# Building a Minibinder Against a Phosphoglycerate Mutase Family Protein

Our target was a phosphoglycerate mutase family protein from Bacillota, possibly one domain of a longer chain. The binder was a 76-residue minibinder. Everything here, structures and binding outcomes alike, was predicted by computation; nothing was measured.

Target sequence: MEITFVRHGQTEWNSLGKQQGKEDIPLNSRGIEQAKQTAQLLADRQFDRVYCSPLQRAKQTAQIICENRQIPIFYEPRIAERDMGEFQGKRWDEFDTRAFWDYAANHHYQQAENIRDFYDRVYNFLDELKGKPGRALLVSHGGVFAPVSSYAGRSKKEDNLIDNLLENAQAFTFVI

Starting binder sequence: MKITVDIVRKRSSDSPFYLFRIEKLNKGGKVEETFDFVLNSDDDDDDAVLSKVLDKISKYFGDTPEVEFEITFKKR

Modelled complex:
Amino acid sequence: MEITFVRHGQTEWNSLGKQQGKEDIPLNSRGIEQAKQTAQLLADRQFDRVYCSPLQRAKQTAQIICENRQIPIFYEPRIAERDMGEFQGKRWDEFDTRAFWDYAANHHYQQAENIRDFYDRVYNFLDELKGKPGRALLVSHGGVFAPVSSYAGRSKKEDNLIDNLLENAQAFTFVI
Amino acid sequence: MKITVDIVRKRSSDSPFYLFRIEKLNKGGKVEETFDFVLNSDDDDDDAVLSKVLDKISKYFGDTPEVEFEITFKKR
């Protein structure tokens, strides 16, 4: 399976440096423009399947990219952003962000999703696509790039998301 | 390792921008990975665009002593 992974366009909380997690923040005007530009960037790519996080910012991005493709968008909860619980709305510098994304240390939080559970649900989804023919578009989130990158063999689970970020609306294409 | 970069300048929009496609090829010439991104700029010259491409290549692939580059500018 060839996979094109897209991080959703910018939201207002991205521009403020705030962690979104499960907060359902929509694209801002720049994020809509980014999604339109990414639609042009991917116009020469054909997709057999489109999977999208159920969060509004990913839905909006996917809808813009797929506007003229006449292809169904399947909403896939396993590629939703990591639930950031008590850290939602905080900036990168207002908590120990590196510890939060430390897979090996596997810190536990009262409300936030455990990092290994987060990796496991993304891996479980990718395992269902692995070895199948065709081309899939995945529209998802910045945090989801960590398990996606490690599944692709590009990074290790022990590598930290802070050191391996994908920009808003950027695409990464790989084969599983 | 060979890295190819396709750069397309979009001139018909209200605000000009560049589309970048960076492909990593294996020994058999087959694409292994692709990064696609957009650069918004009012008035990039070719040197500024090339500098940004090299920064992205360094970010995605690190310093590799045996890297062959092929960079193509296309207009649409």

## The site and the starting interface

The target offered three kinds of surface. One was an edge strand, Gln170 to Phe174. Another was a helical face with Gln37, Gln40 and Leu41, and close by sat a charged pair, Asp44 and Arg45. The third was a patch around Arg154 and Leu166.

The binder laid its third strand along the target's strand. Binder Thr34 and Asp36 made backbone hydrogen bonds with target Thr173 and Ala171, while Glu33, Phe35 and Phe37 turned side chains toward the target. On the neighboring binder strand, Phe17, Leu19 and Arg21 met the helical face and the charged pair. A binder helix added Lys56, Lys59 and Tyr60.

Each mutant below was compared with the running best, which at first was the starting design.

## Phe37Tyr

We scored Phe37Tyr, on the binder's third strand. Predicted verdict: neutral, so the running best stayed as it was. Phe37 had packed on target Gln170, and Tyr37 did the same. The replacement kept the aromatic ring and added a hydroxyl, which found no new partner on the target. That probably explains why so little changed.

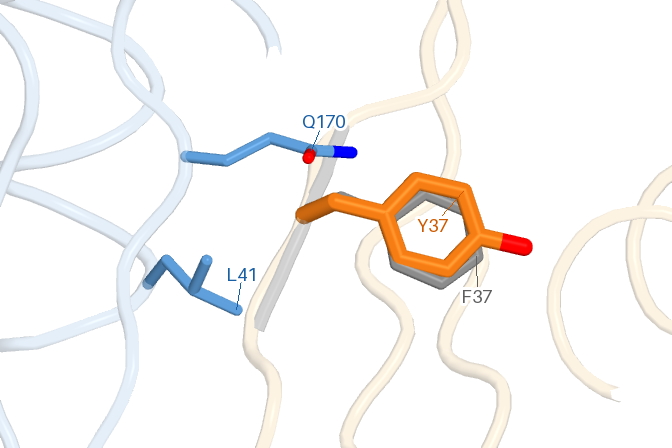
Close-up of Phe37Tyr near target residues Leu41 and Gln170, with the old side chain gray, the new one orange and the target blue. Each close-up shows one of several predicted models, with close polar atoms joined by dashes; the text counts only contacts that most of the models share.

## Phe35Tyr

With Phe35Tyr applied, two positions back on the same strand, contact with the target was predicted to weaken. The running best kept Phe35. That phenylalanine had packed on target Arg154, Leu166 and Phe172. Tyr35 still packed on Phe172 and gained a hydrogen bond to Arg154, but it lost its packing on Leu166. Our inference is that a polar hydroxyl suited this largely greasy pocket poorly, and that the new hydrogen bond didn't cover the cost.

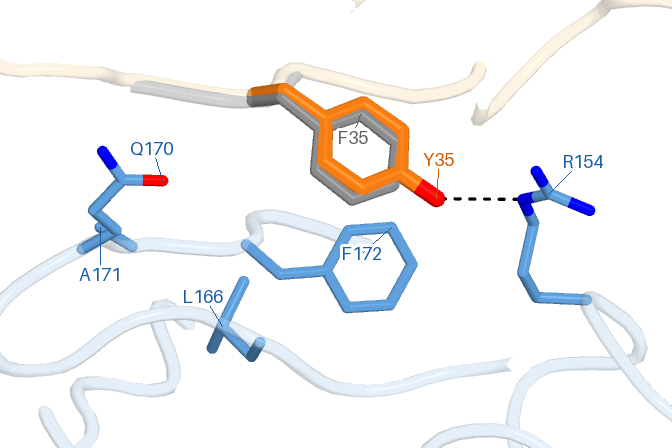
Close-up of Phe35Tyr near target residues Arg154, Leu166, Gln170, Ala171 and Phe172.

## Glu33Phe

Our model suggested that Glu33Phe, near the start of the third strand, enhanced recognition of the target. This mutant became the running best. Glu33 had packed on target Arg154 and Phe172 and formed a salt bridge with Arg154. Phe33 gave up the salt bridge, kept both packing contacts, and added Ala152 and Phe174. The likely reason is that a large aromatic side chain gained more from this mostly nonpolar surface than the single charge pair had supplied.

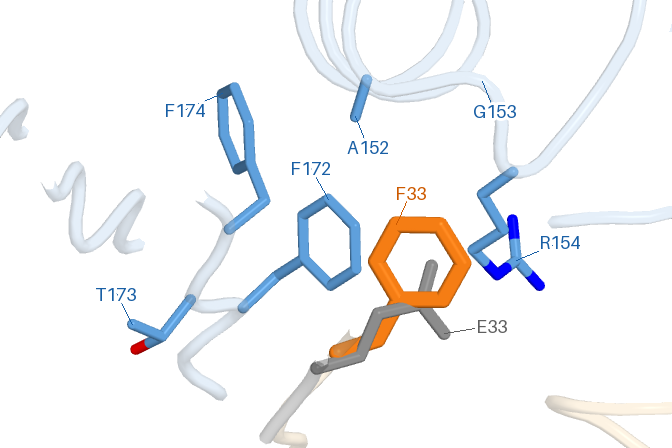
Close-up of Glu33Phe near target residues Ala152, Gly153, Arg154, Phe172, Thr173 and Phe174.

## Phe33Leu

Next we scored Phe33Leu, at the position just changed. Predicted verdict: loss, and Phe33 stayed in the running best. Leu33 held on to target Arg154 and Phe172 but no longer packed on Ala152 or Phe174. Elsewhere, binder Leu19 picked up packing on Gln40, which evidently didn't make up the difference. Leucine is greasy too, so greasiness alone seems not to have been enough here; the size of the aromatic ring probably mattered.

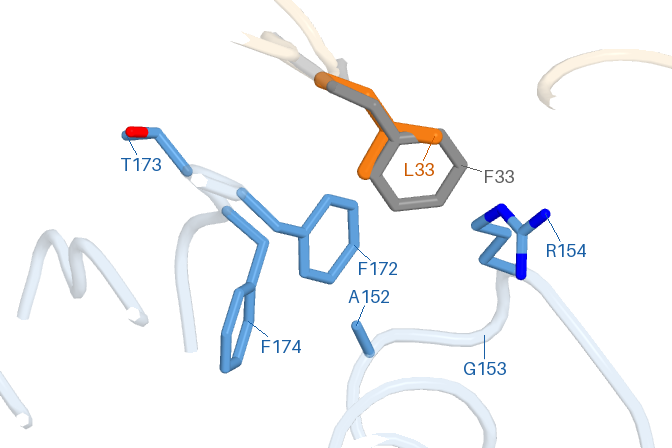
Close-up of Phe33Leu near target residues Ala152, Gly153, Arg154, Phe172, Thr173 and Phe174.

## Phe35Leu

When Phe35Leu was applied, predicted binding persisted about unchanged, and the running best kept its phenylalanine. By now Phe35 packed on target Phe145 as well as Arg154, Leu166 and Phe172. Leu35 gave up nearly all of that, keeping only slight contact with Leu166, Gln170 and Ala171. Meanwhile binder Tyr60 gained packing on Leu165 and Leu166 and a hydrogen bond to the backbone of Leu165. Those gains may have offset the loss.

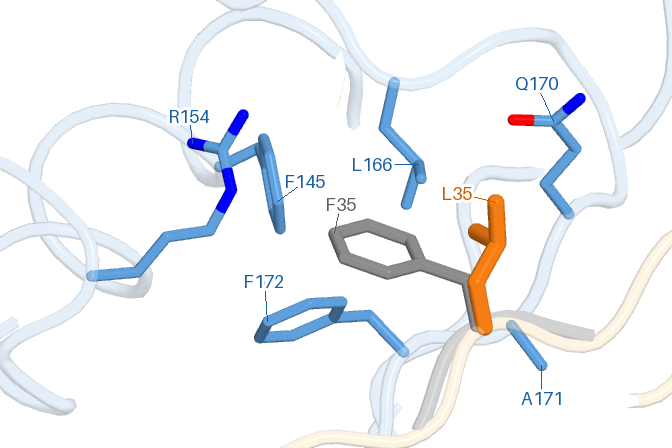
Close-up of Phe35Leu near target residues Phe145, Arg154, Leu166, Gln170, Ala171 and Phe172.

## Leu19Asp

Our model suggested that Leu19Asp, on the binder's second strand, hindered recognition of the target. The running best kept Leu19. Both side chains packed on target Leu41, so the direct contact looked much the same. Around it, though, Phe17 lost its packing on Gln37, and Arg21 lost both its salt bridge with Asp44 and its hydrogen bond to the backbone of Leu41. Tyr60 did gain a hydrogen bond to the backbone of Leu165. A charged side chain against a leucine is a poor match, and that is our best guess at the cause.

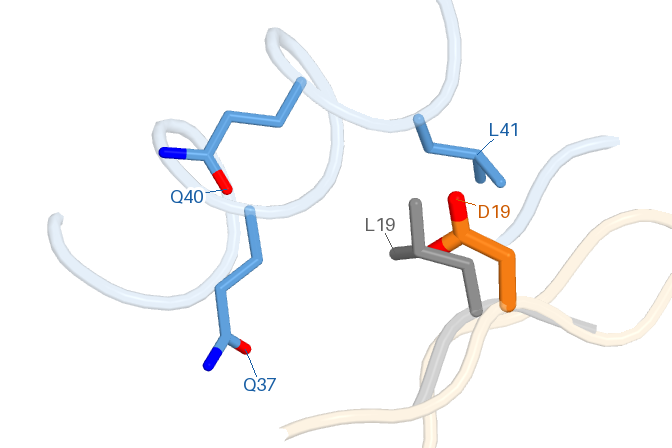
Close-up of Leu19Asp near target residues Gln37, Gln40 and Leu41.

## Asp36Phe

We scored Asp36Phe, in the middle of the third strand. Predicted verdict: loss, with Asp36 retained. Asp36 had packed on target Leu41, formed a salt bridge with Arg45, and paired through its backbone with Ala171. Phe36 kept the backbone pairing and the Leu41 contact, and it packed on Arg45 and Ala171 besides. What went missing was the negative charge facing Arg45, and the extra packing apparently didn't replace it.

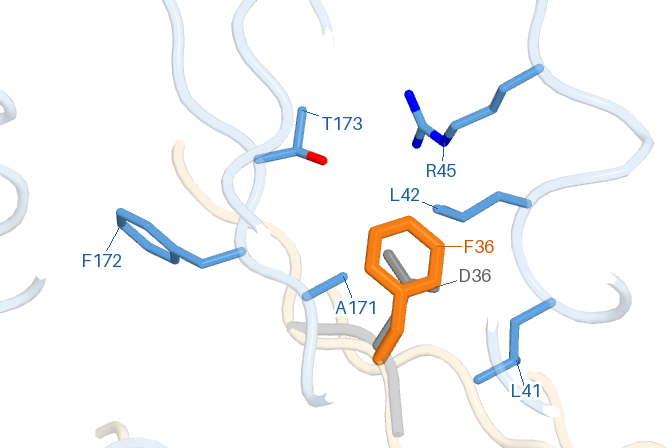
Close-up of Asp36Phe near target residues Leu41, Leu42, Arg45, Ala171, Phe172 and Thr173.

## Arg21Tyr

With Arg21Tyr applied, on the second strand, contact with the target was predicted to weaken by a large margin. Arg21 remained in the running best. It had formed a salt bridge with target Asp44 and a hydrogen bond to the backbone of Leu41, despite having the like-charged Arg45 close by. The mutant's binding pose couldn't be predicted with confidence, so we can't read its new contacts. Tyrosine has no positive charge to offer Asp44, which may be part of the story.

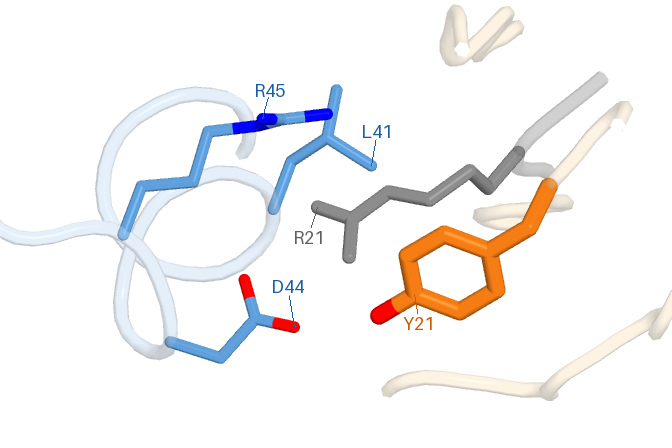
Close-up of Arg21Tyr, laid onto the earlier design's pose, near target residues Leu41, Asp44 and Arg45.

## Asp36Leu

Our model suggested that Asp36Leu strongly hindered recognition of the target, a far worse result than the running best, which kept Asp36. Leu36 preserved the backbone pairing with Ala171 and packed on both Leu41 and Ala171. It made no contact with Arg45. As with phenylalanine at this position, the salt bridge was gone, and here nothing touched the arginine in its place. Losing that charge again seems the simplest explanation.

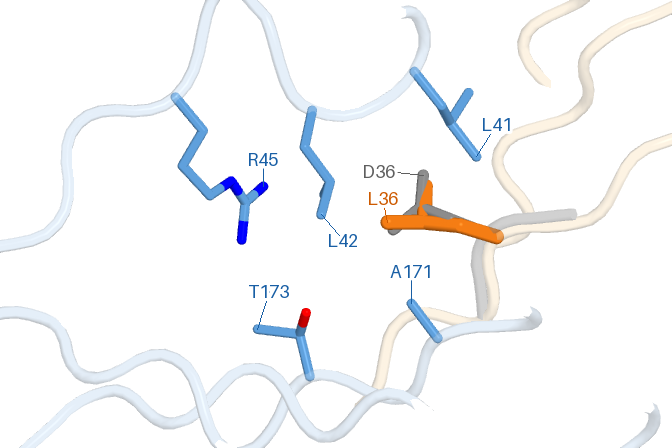
Close-up of Asp36Leu near target residues Leu41, Leu42, Arg45, Ala171 and Thr173.

## Phe35Pro

We scored Phe35Pro. Predicted verdict: a large loss, and Phe35 stayed. Phe35 had packed on target Phe145, Arg154, Leu166 and Phe172, but the proline mutant gave no reliable pose to compare. Proline generally fits badly within a strand, so the replacement may have disturbed the very strand that lined up with the target.

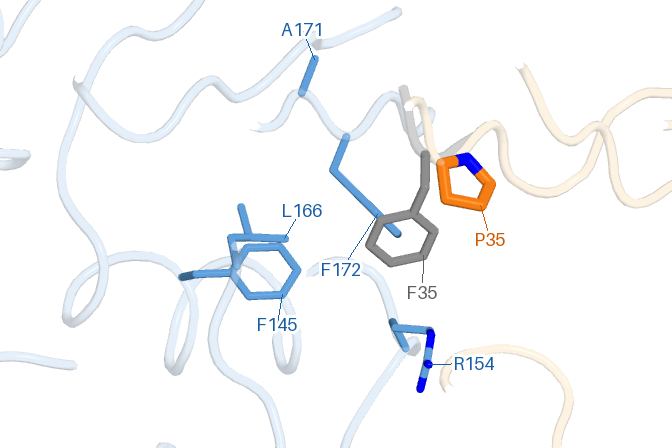
Close-up of Phe35Pro near target residues Phe145, Arg154, Leu166, Ala171 and Phe172.

## Phe37His

When Phe37His was applied, predicted binding persisted about unchanged, and Phe37 remained in the running best. His37 packed on target Gln170, just as the phenylalanine had. Like tyrosine before it, histidine supplied a flat aromatic ring, which seems to be enough beside this polar glutamine.

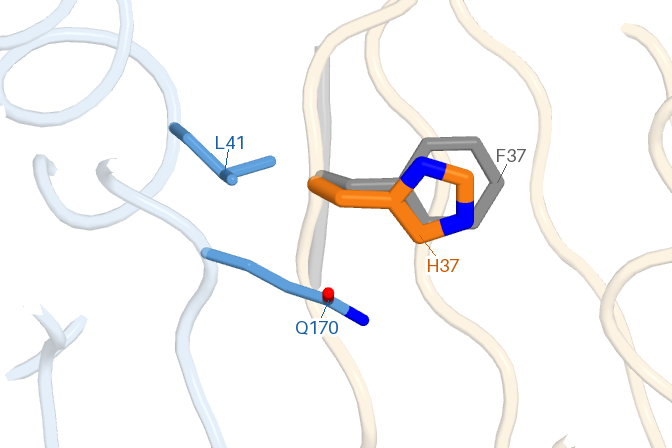
Close-up of Phe37His near target residues Leu41 and Gln170.

## Phe20Ile

Our model suggested that Phe20Ile, on the second strand, enhanced recognition of the target. It became the running best, joining Phe33. The contacts don't explain why. Phe20 had only grazed target Leu41, and Ile20 did no more, while binder Lys59 actually lost a salt bridge with Glu167. We leave the cause open.

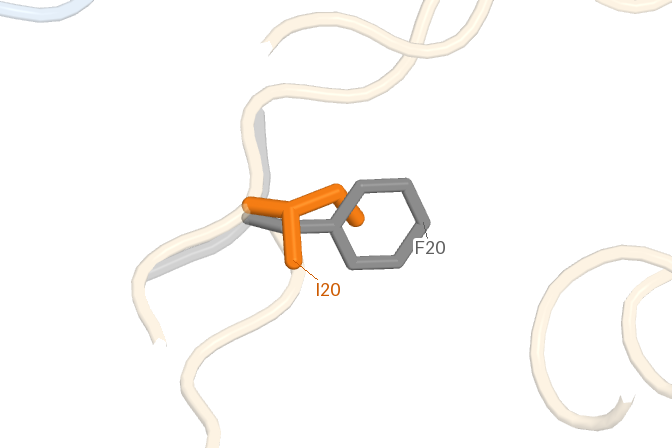
Close-up of Phe20Ile, with no target residue near enough to be drawn.

## Phe37Tyr, with Ile20 present

We scored Phe37Tyr once more, now on the updated background. Predicted verdict: neutral, and Phe37 was kept. Tyr37 packed on target Gln170 as before. Binder Val38 gained packing on Leu41, with no clear effect on the outcome. The ring was again conserved, which fits the earlier result.

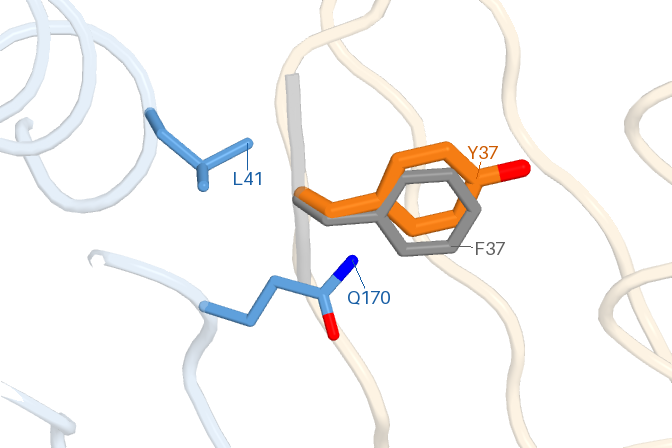
Close-up of Phe37Tyr on the updated design, near target residues Leu41 and Gln170.

## Tyr60Phe

With Tyr60Phe applied, on the binder's helix, predicted contact held about level. The running best kept Tyr60. The replacement removed the hydroxyl, and the hydrogen bond to target Gln170 went with it. The hydrogen bond to Arg154 survived, since it came from the binder's backbone. Phe17 also gained packing on Gln40. The side-chain hydrogen bond was probably worth little, or its loss was offset.

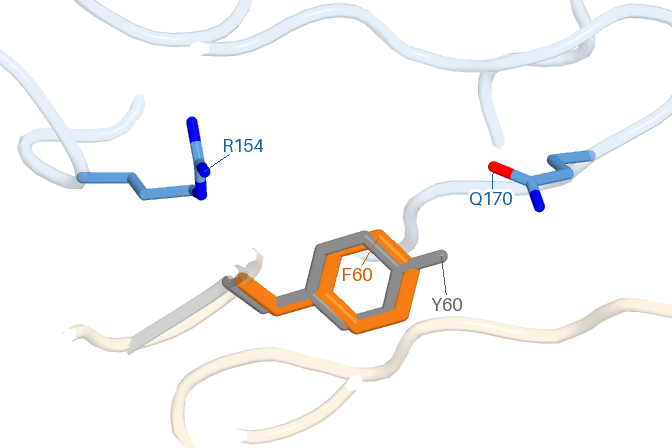
Close-up of Tyr60Phe near target residues Arg154 and Gln170.

## Ser15Lys

Our model suggested that Ser15Lys, in a binder loop, did not affect recognition of the target. Ser15 stayed in the running best. Neither side chain made steady contact with the target, so the added positive charge had no evident partner there.

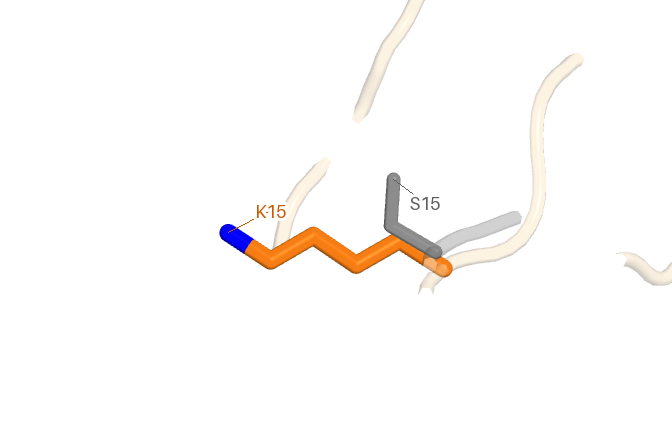
Close-up of Ser15Lys, with no target residue near enough to be drawn.

## The final design

The overall best carried two replacements, Glu33Phe and Phe20Ile, and was predicted to bind far better than the starting design, with a confidently modelled interface.

Final binder sequence: MKITVDIVRKRSSDSPFYLIRIEKLNKGGKVEFTFDFVLNSDDDDDDAVLSKVLDKISKYFGDTPEVEFEITFKKR

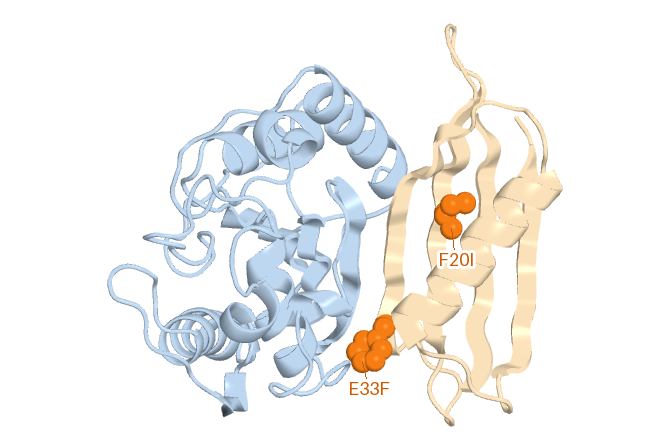
The whole final complex, with the target pale blue, the binder pale orange, and the side chains that differ from the start shown as orange spheres.

## What this target wants from a binder

The predictions favor a binder strand paired with the target's edge strand, with different side chains doing different jobs along it. Position 33 favored phenylalanine, which reached Ala152, Arg154, Phe172 and Phe174; both glutamate and leucine fell short of it. Position 35 favored a nonpolar side chain. Leucine held level there, perhaps with help from Tyr60, while tyrosine did worse, though it was tried before Phe33 was in place. Proline is best avoided.

Position 36 favored a negative charge facing Arg45, since both greasy replacements lost predicted binding. On the next strand, Arg21 looked valuable opposite Asp44, although only one alternative was tried. Leu19 suited Leu41 better than aspartate did.

Other positions were more forgiving. Any of three aromatic rings served at position 37, and position 60 tolerated losing its hydroxyl. Position 20 favored isoleucine over phenylalanine for reasons the contacts don't show, a reminder that a residue can matter to a prediction without touching the target much at all.